# A nanobody at a tyrosine of a winged helix-turn-helix protein

A tyrosine on one of the target's helices lies amid aliphatic side chains, charged groups and a nearby loop histidine, offering a binder both a ring to pack against and a hydroxyl for hydrogen bonding. The target is a winged helix-turn-helix domain-containing protein from Actinomycetes, possibly shown here as a single domain, and the binder is a nanobody. All structures and binding effects below are computed predictions, not experimental observations.

Target sequence: MLPENDDDDVGPHPDIRPGAPTPLYEQVADLIEARVRAGELKVESRLPAERDLRDYYGVAYVTIRRAMEILRERGTVQTVHGRGTFVVRMPRSK

Starting nanobody: QVQLVESGGGLVQVGGSLRLSCVVSGSSPRAPGIGWYRQAPGKRREMVADILNPDWISYAGSVKGRFTISRDNAKKTSYLQMNNVKPEDTGVYYCRLRSSSSYWGQGTQVTVSS

Predicted structure:
């Protein structure tokens, strides 16, 4: 049985800050780029599927889709139809 | 029904090691992320570590360098290797399966004694 504490905030991953002024989709994009900068996610590697990222971060699917749009606009990733989304460039330092 | 069962908890001396296991059983969702959380008496449950795949891992700052999370998808099991344990690591450790819904285990007690 779960503890008596109210865990109704089974919301997003702890790295996501819902109360911060930065929109959630931008936070997700920034976190993914941080992994690339840290070497945890290599250039030319494939990102997890969007459904997996949605469940991992605990955000709406549309939030993940918009995060991918942001990453594409920044030039960090490229989506290859039928093959997924890949890191194509080291992101700028934040 | 999806069930998560933690095991491996117990009494461990300061500086010692302990390995926790979390077995996922029942009608499993996709292989989503698995996380370990802990709750000390009188405190809120806090994330300790989580893993989506071997290249997608996060740790709380307080355990980084001391704890290692892993998973074996064939066995539907996650492991939390706890090394160099400290008194502040005392608490009930829970695993969590992040899917379209969130699933929790019942927890395993870890007690660090001097």
């Amino acid at each position: 049985m779960l503890p008596e504490n109210d865990d109704d905030d089974v919301g997003p991953h702890p790295d996501i800050r819902p109360g911060a002024p930065t929109p959630l989709y931008e936070q997700v994009a920034d976190l993914i780029e941080a992994r690339v900068r840290a070497g945890e996610l290599k250039v030319e590697s494939r990102l997890p599927a969007e459904r997996d990222l949605r469940d991992y971060y605990g955000v709406a699917y549309v939030t993940i889709r918009r995060a991918m749009e942001i990453l594409r606009e920044r030039g960090t990733v490229q989506t290859v139809h039928g093959r997924g989304t890949f890191v194509v460039r080291m992101p700028r330092s934040k | 029904q999806v069930q998560l069962v933690e095991s491996g908890g117990g009494l461990v001396q300061v500086g010692g090691s302990l390995r926790l296991s979390c077995v996922v059983s029942g009608s499993s969702p996709r292989a989503p992320g698995i996380g370990w959380y802990r709750q000390a008496p009188g405190k809120r449950r806090e994330m300790v570590a989580d893993i989506l795949n071997p290249d997608w891992i996060s740790y709380a700052g307080s355990v980084k360098g001391r704890f290692t999370i892993s998973r074996d998808n064939a066995k539907k099991t996650s492991y939390l290797q706890m090394n160099n344990v400290k008194p502040e690591d005392t608490g009930v450790y829970y695993c969590r399966l992040r899917s379209s819904s969130s699933y929790w285990g019942q927890g395993t007690q870890v007690t660090v004694s001097s």

Numbering runs sequentially along each chain, without an antibody numbering scheme.

At the start, the binder's CDR2 surrounds that tyrosine, target Tyr56: Asp50 and Ser58 hydrogen-bond to it, while Leu52 and Trp56 pack against it. Binder Arg98, in CDR3, also rests on it, and Arg30, in CDR1, forms salt bridges with target Asp52 and Asp55. Each design is built from and compared with the reference, the best sequence so far.

## 1. G33S and R98I

With G33S in CDR1 and R98I in CDR3, predicted binding is weaker, and the start remains the reference. Binder position 33 has no steady contact either way. Ile98 still packs on target Asp55 and Tyr56 but cannot make arginine's hydrogen bond to the Gly11 backbone. The pose shifts, and binder Arg30 loses its salt bridge to target Asp52. Neither swap can be blamed individually.

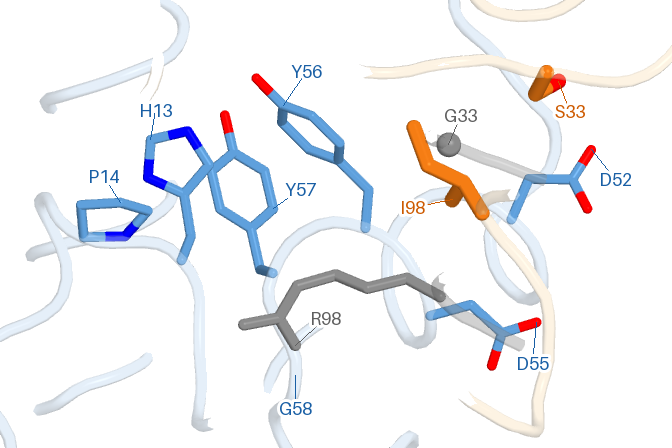
R98I and G33S (old side chains gray, new orange) are shown with target residues in blue, including His13, Asp55 and Tyr56. Here and below, any dashes link polar atoms that lie close in one sampled model; a bond that most other predictions lack is treated as absent in the text.

## 2. S58T and R98K

Pairing S58T in CDR2 with R98K is predicted to be advantageous, and both enter the reference. Binder Thr58 keeps serine's hydrogen bonds to target Arg35 and Tyr56 and adds packing on His13, plausibly through its methyl group. Lys98 retains only the packing on target Tyr56, while binder Ser100 gains a backbone hydrogen bond to target Asp55.

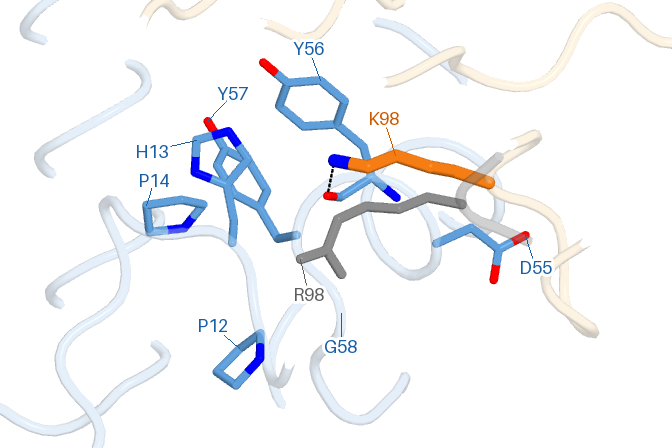
R98K is shown with target His13, Asp55 and Tyr56.

## 3. W56F and K98R

When W56F in CDR2 accompanies K98R, computed binding goes down, so neither is kept. Binder Phe56 touches the same target residues as tryptophan: Ile32, Arg35, Leu41, Pro48, Leu53, Tyr56 and Tyr57. Arg98 regains the target's Gly11 backbone, but binder Ser100 loses its hydrogen bond. The smaller ring may fill this largely hydrophobic pocket less well, though its effect is not isolated.

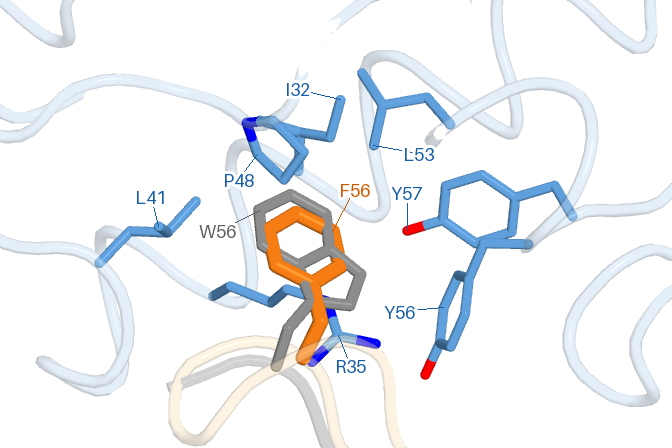
W56F is shown among target Ile32, Arg35, Leu41, Pro48, Leu53, Tyr56 and Tyr57.

## 4. K98R

K98R alone is predicted to be deleterious, and lysine stays. Binder Arg98 keeps the packing on target Tyr56 and adds packing and a backbone hydrogen bond at Asp55, so the contacts do not explain the loss. This swap could account for the previous result without any penalty from phenylalanine.

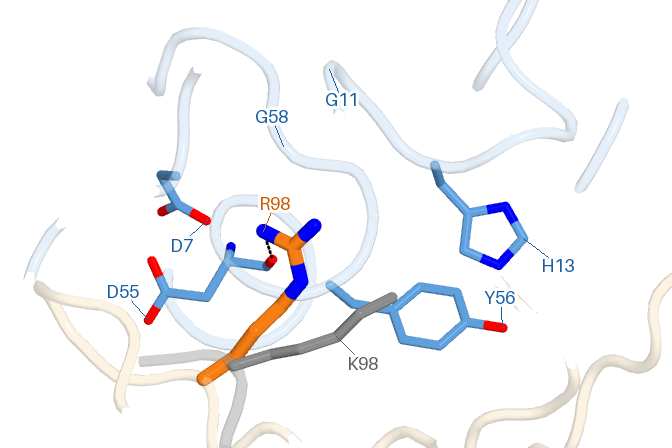
K98R is shown with target Gly11, His13, Asp55 and Tyr56.

## 5. P32K and T58S

Combining P32K in CDR1 with T58S makes predicted binding stronger, and this design becomes the reference. Binder Lys32 packs on target Asp52, where proline had no steady contact, and its charge may suit that acidic surface. Ser58 gives up the packing on target His13 but keeps both hydrogen-bond partners. Binder Arg30 loses its salt bridge to target Asp55. Lysine is a plausible, unproven source of the gain.

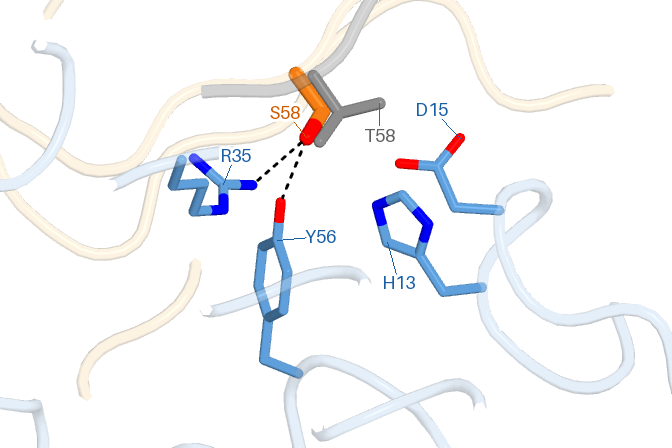
T58S is shown with target His13, Arg35 and Tyr56.

## 6. S99L and S100G

The CDR3 swaps S99L and S100G are together predicted to be severely damaging, and both are discarded. Binder Leu99, like serine, only grazes target Asp55. Gly100 makes a backbone hydrogen bond to that aspartate, which Ser100 only brushes in the current reference. Binder Lys98, however, loses a hydrogen bond it had been making to the target's Tyr56 backbone.

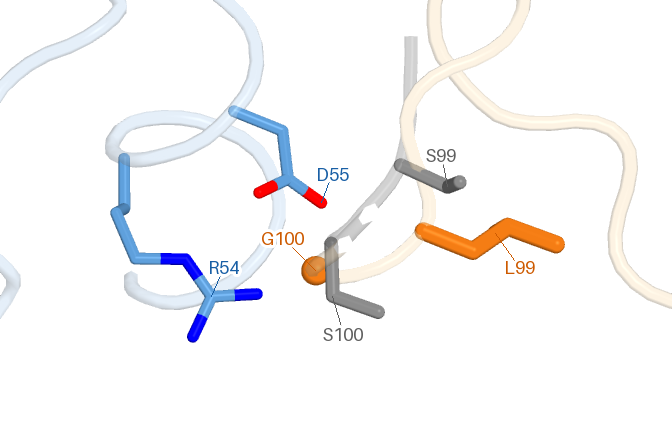
S99L and S100G are shown with target Arg54 and Asp55.

## 7. S100G

With S100G by itself, computed binding goes down, and the reference stands. Binder Gly100 again bonds to target Asp55, but Lys98 loses its bond to the target's Tyr56 backbone, and framework Met47 leaves target His13. Glycine may loosen the loop at a cost that its hydrogen bond cannot repay.

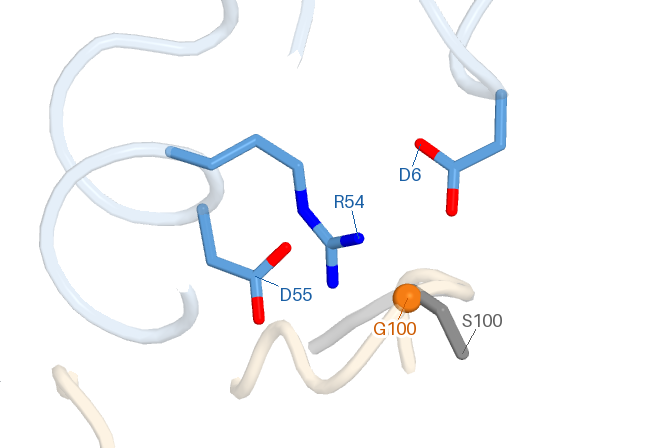
S100G is shown with target Asp6, Arg54 and Asp55.

## 8. S99L

S99L alone leaves predicted binding much weaker and is not retained. Binder position 99 still hardly meets target Asp55; elsewhere, binder Met47 leaves target His13 and binder Ile57 gains a backbone hydrogen bond to target Arg35. These changes hardly explain so large a loss. A bulky hydrophobic side chain may disturb the shape of CDR3.

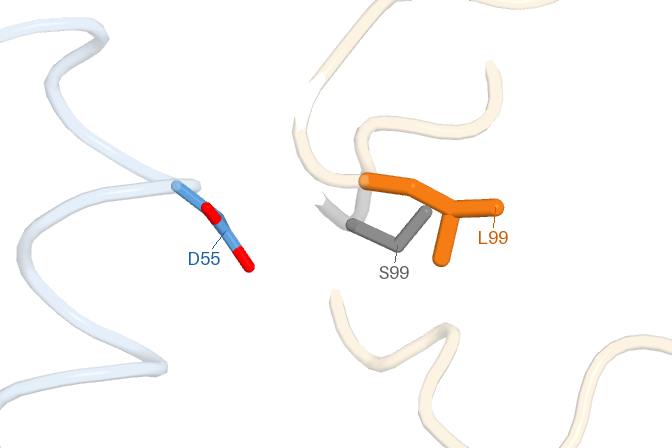
S99L is shown beside target Asp55.

## 9. D50F

D50F, in CDR2, is predicted to be deleterious, so aspartate remains. Binder Phe50 packs on target Tyr56 but cannot reproduce the carboxylate's hydrogen bonds to His13 and Tyr56. Binder Ser58 trades its bond to target Arg35 for one to His13, and Lys98 loses its backbone partner. Ring packing appears a poor substitute for this polar network.

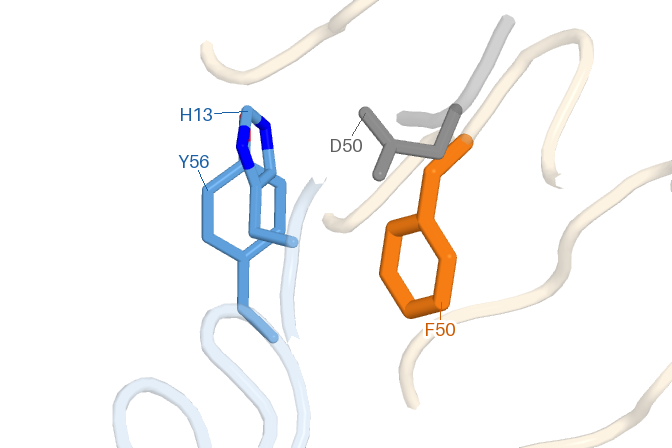
D50F is shown with target His13 and Tyr56.

## 10. K98Y

With K98Y, computed binding goes up, making this the new reference. Binder Tyr98 exchanges lysine's hydrogen bond to the target's Tyr56 backbone for packing on both His13 and Tyr56. The pose shifts, and binder Met47 leaves target His13 and Pro14. A broad, rigid ring probably complements the two target rings better than a flexible chain does.

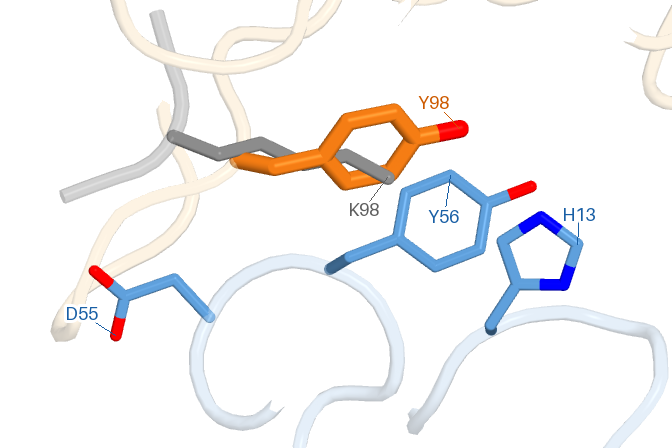
K98Y is shown with target His13, Asp55 and Tyr56.

## 11. Y98R

Y98R is predicted to be strongly damaging, and tyrosine stays. Binder Arg98 packs on target Asp55 and Tyr56 but misses His13, and the pose moves, returning binder Met47 to target Pro14. Positive charge near the aspartate seems worth less than a ring spanning the histidine and tyrosine.

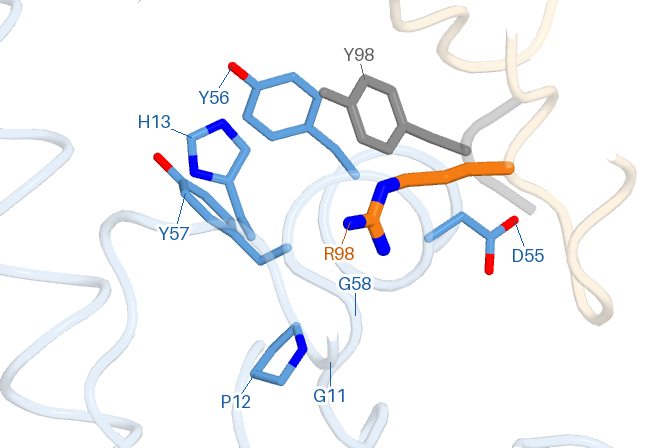
Y98R is shown with target Gly11, His13, Asp55 and Tyr56.

## 12. S100A and S101R

Together, S100A and S101R in CDR3 are predicted to be neutral, and the reference is unchanged. Binder Ala100 lacks the backbone hydrogen bond that serine now makes to target Asp55. Arg101 only skims target Pro3 and Asp6, where serine had no steady contact. In a shifted pose, CDR2 gains contacts with target Arg35, Ser45 and Arg46, while binder Asp50 loses its bond to target His13. Gains and losses may cancel.

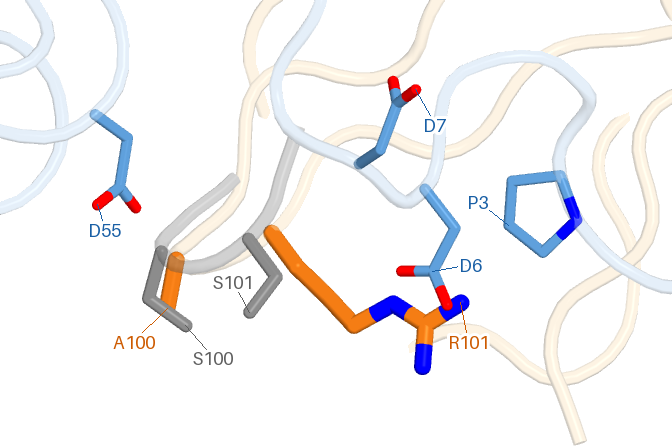
S100A and S101R are shown with target Pro3, Asp6, Asp7 and Asp55.

## 13. S102N

S102N, in CDR3, is predicted to be tolerated, with no gain, and is not carried forward. Binder Asn102 packs on target Val10, whereas serine had no steady partner. Touching this loop with a polar side chain apparently adds little.

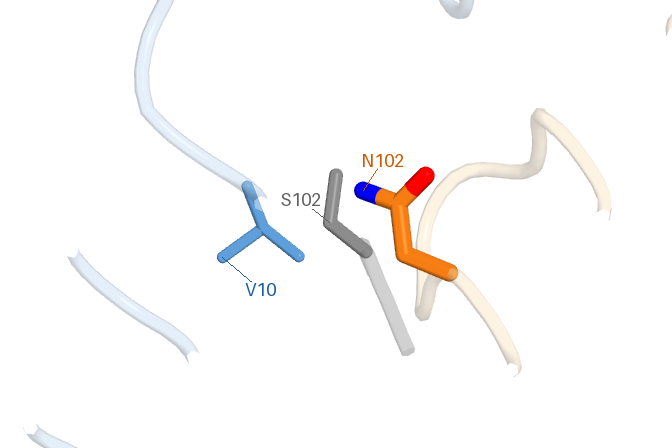
S102N is shown beside target Val10.

## 14. S99G

After S99G, computed binding is about the same, and serine is kept. Either residue at binder position 99 makes only marginal contact with target Asp55. Binder Arg30 regains a salt bridge to that aspartate but also approaches the like-charged target Arg54. Set beside leucine's result, this suggests that smallness matters more here than a hydroxyl.

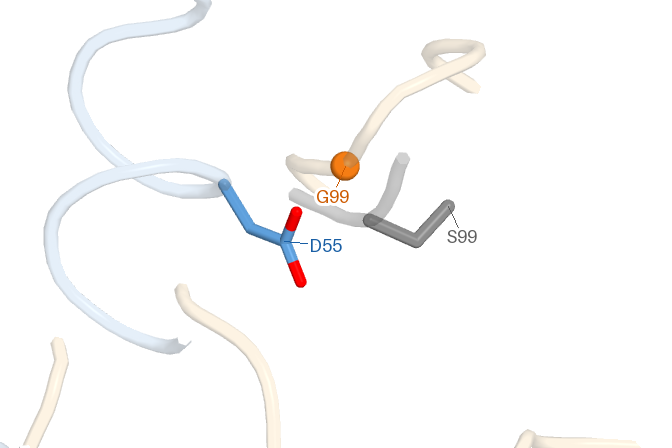
S99G is shown beside target Asp55.

## 15. K32R and Y98K

For K32R with Y98K, predicted binding is weaker, and the reference holds. Binder Lys32 only brushes target Asp55 in the reference, and Arg32 has no steady contact. Lys98 packs on target Tyr56 and bonds to its backbone, but loses His13 as the pose shifts. This agrees with the earlier preference for tyrosine, leaving the effect of K32R uncertain.

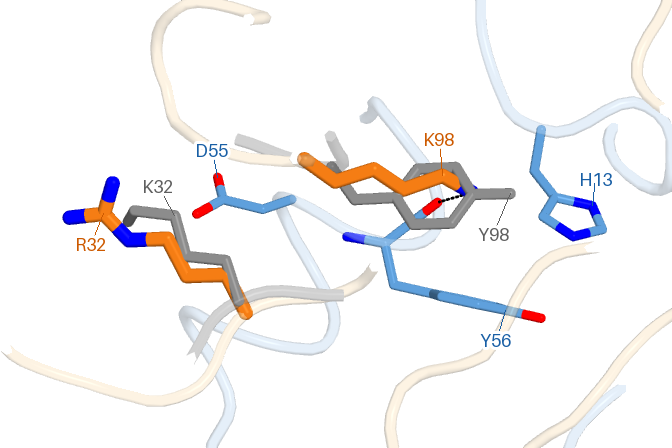
Y98K and K32R are shown with target His13, Asp55 and Tyr56.

## 16. Y98R and S100G

Y98R combined with S100G sends computed binding sharply down, and neither is adopted. Binder Arg98 packs only on target Asp55, abandoning His13 and Tyr56, while Gly100 has no steady contact to replace serine's backbone hydrogen bond. The pose shifts, and binder Arg30 stops packing on target Arg51. Each swap has already been unfavorable alone.

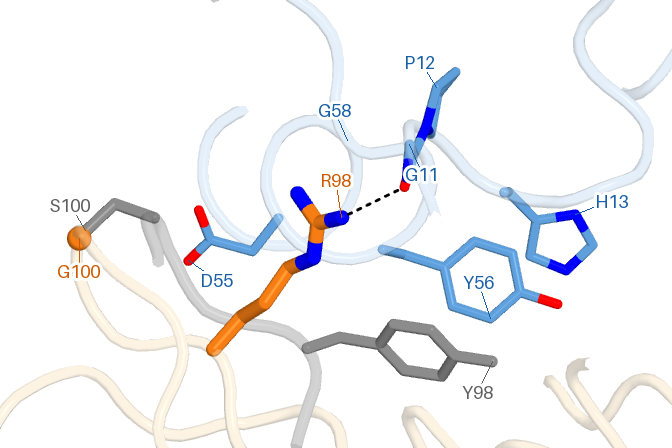
Y98R and S100G are shown with target His13, Asp55 and Tyr56.

## 17. N53D and W56A

The CDR2 pair N53D and W56A is predicted to be highly deleterious and is dropped. No reliable pose emerges, so new contacts cannot be described. In the reference, binder Asn53 just grazes target Pro48, whereas Trp56 occupies the pocket that includes target Leu41, Leu53 and Tyr57. Emptying that pocket is the likelier cause, although the added charge may contribute.

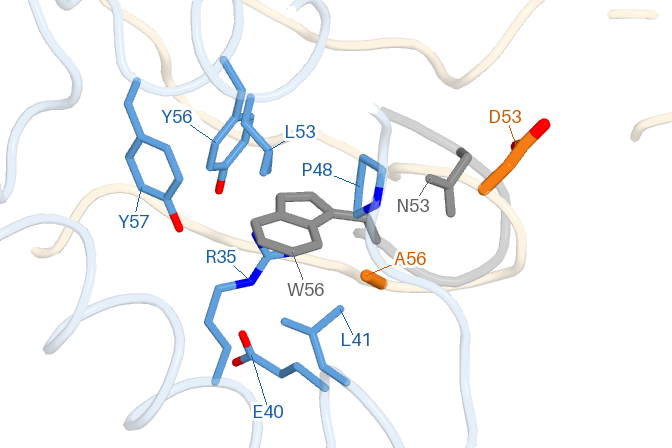
W56A and N53D are shown with target Arg35, Leu41, Pro48, Leu53, Tyr56 and Tyr57.

## 18. S101T

S101T is predicted to be neutral, leaving the reference in place. Neither side chain at binder position 101 steadily touches the target, so the extra methyl group has no evident partner. CDR2 gains contacts with target Ile32, Ser45 and Arg46, while binder Asp50 loses its bond to target His13.

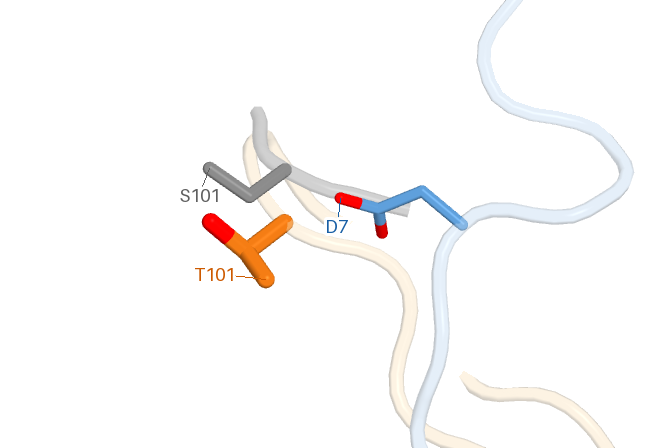
S101T is shown with target Asp7.

## 19. Y98H and S99I

With Y98H and S99I, predicted binding is far weaker, and both are set aside. Binder His98 packs on target Tyr56 but no longer reaches His13. Ile99, like serine, scarcely touches target Asp55. Either the shorter ring or leucine-like bulk at position 99 could be responsible.

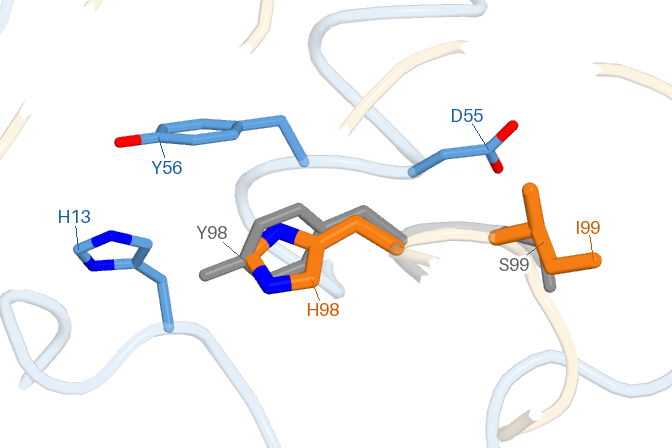
Y98H and S99I are shown with target His13, Asp55 and Tyr56.

## What this target wants from a binder

The best design overall is design 10, which differs from the start by P32K and R98Y. Its modelled interface is confident, and its predicted binding is much stronger than the start's.

Final nanobody: QVQLVESGGGLVQVGGSLRLSCVVSGSSPRAKGIGWYRQAPGKRREMVADILNPDWISYAGSVKGRFTISRDNAKKTSYLQMNNVKPEDTGVYYCRLYSSSSYWGQGTQVTVSS

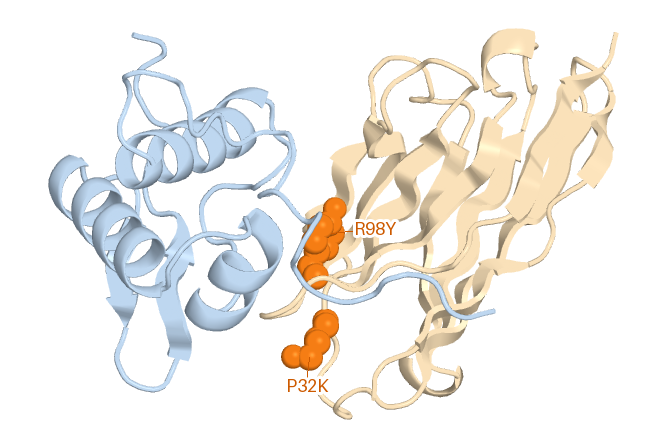
The final complex is shown with the target pale blue, the binder pale orange and side chains that differ from the start as orange spheres.

The predictions favor surrounding target Tyr56 with both packing and hydrogen bonds. At binder position 98, tyrosine spans target His13 and Tyr56 and outperforms lysine, which outperforms arginine. Binder Trp56 fills the pocket formed by target Arg35, Leu41, Pro48, Leu53, Tyr56 and Tyr57, with binder Leu52 packing alongside. A large aromatic appears desirable at position 56, though it was never varied alone. Binder Asp50 supplies hydrogen bonds to target His13 and Tyr56, and a small hydroxyl side chain at 58, serine or threonine, links target Arg35 and Tyr56.

At the edges, the predictions favor a small residue at binder position 99 and serine, or possibly alanine, at 100, while 101 and 102 accept the swaps tried. Binder Lys32 accompanies a gain but is not a firm contact in the final model. The changes to avoid are bulky aliphatic residues at 99, glycine at 100, arginine at 98, phenylalanine at 50 and, probably, loss of the ring at 56.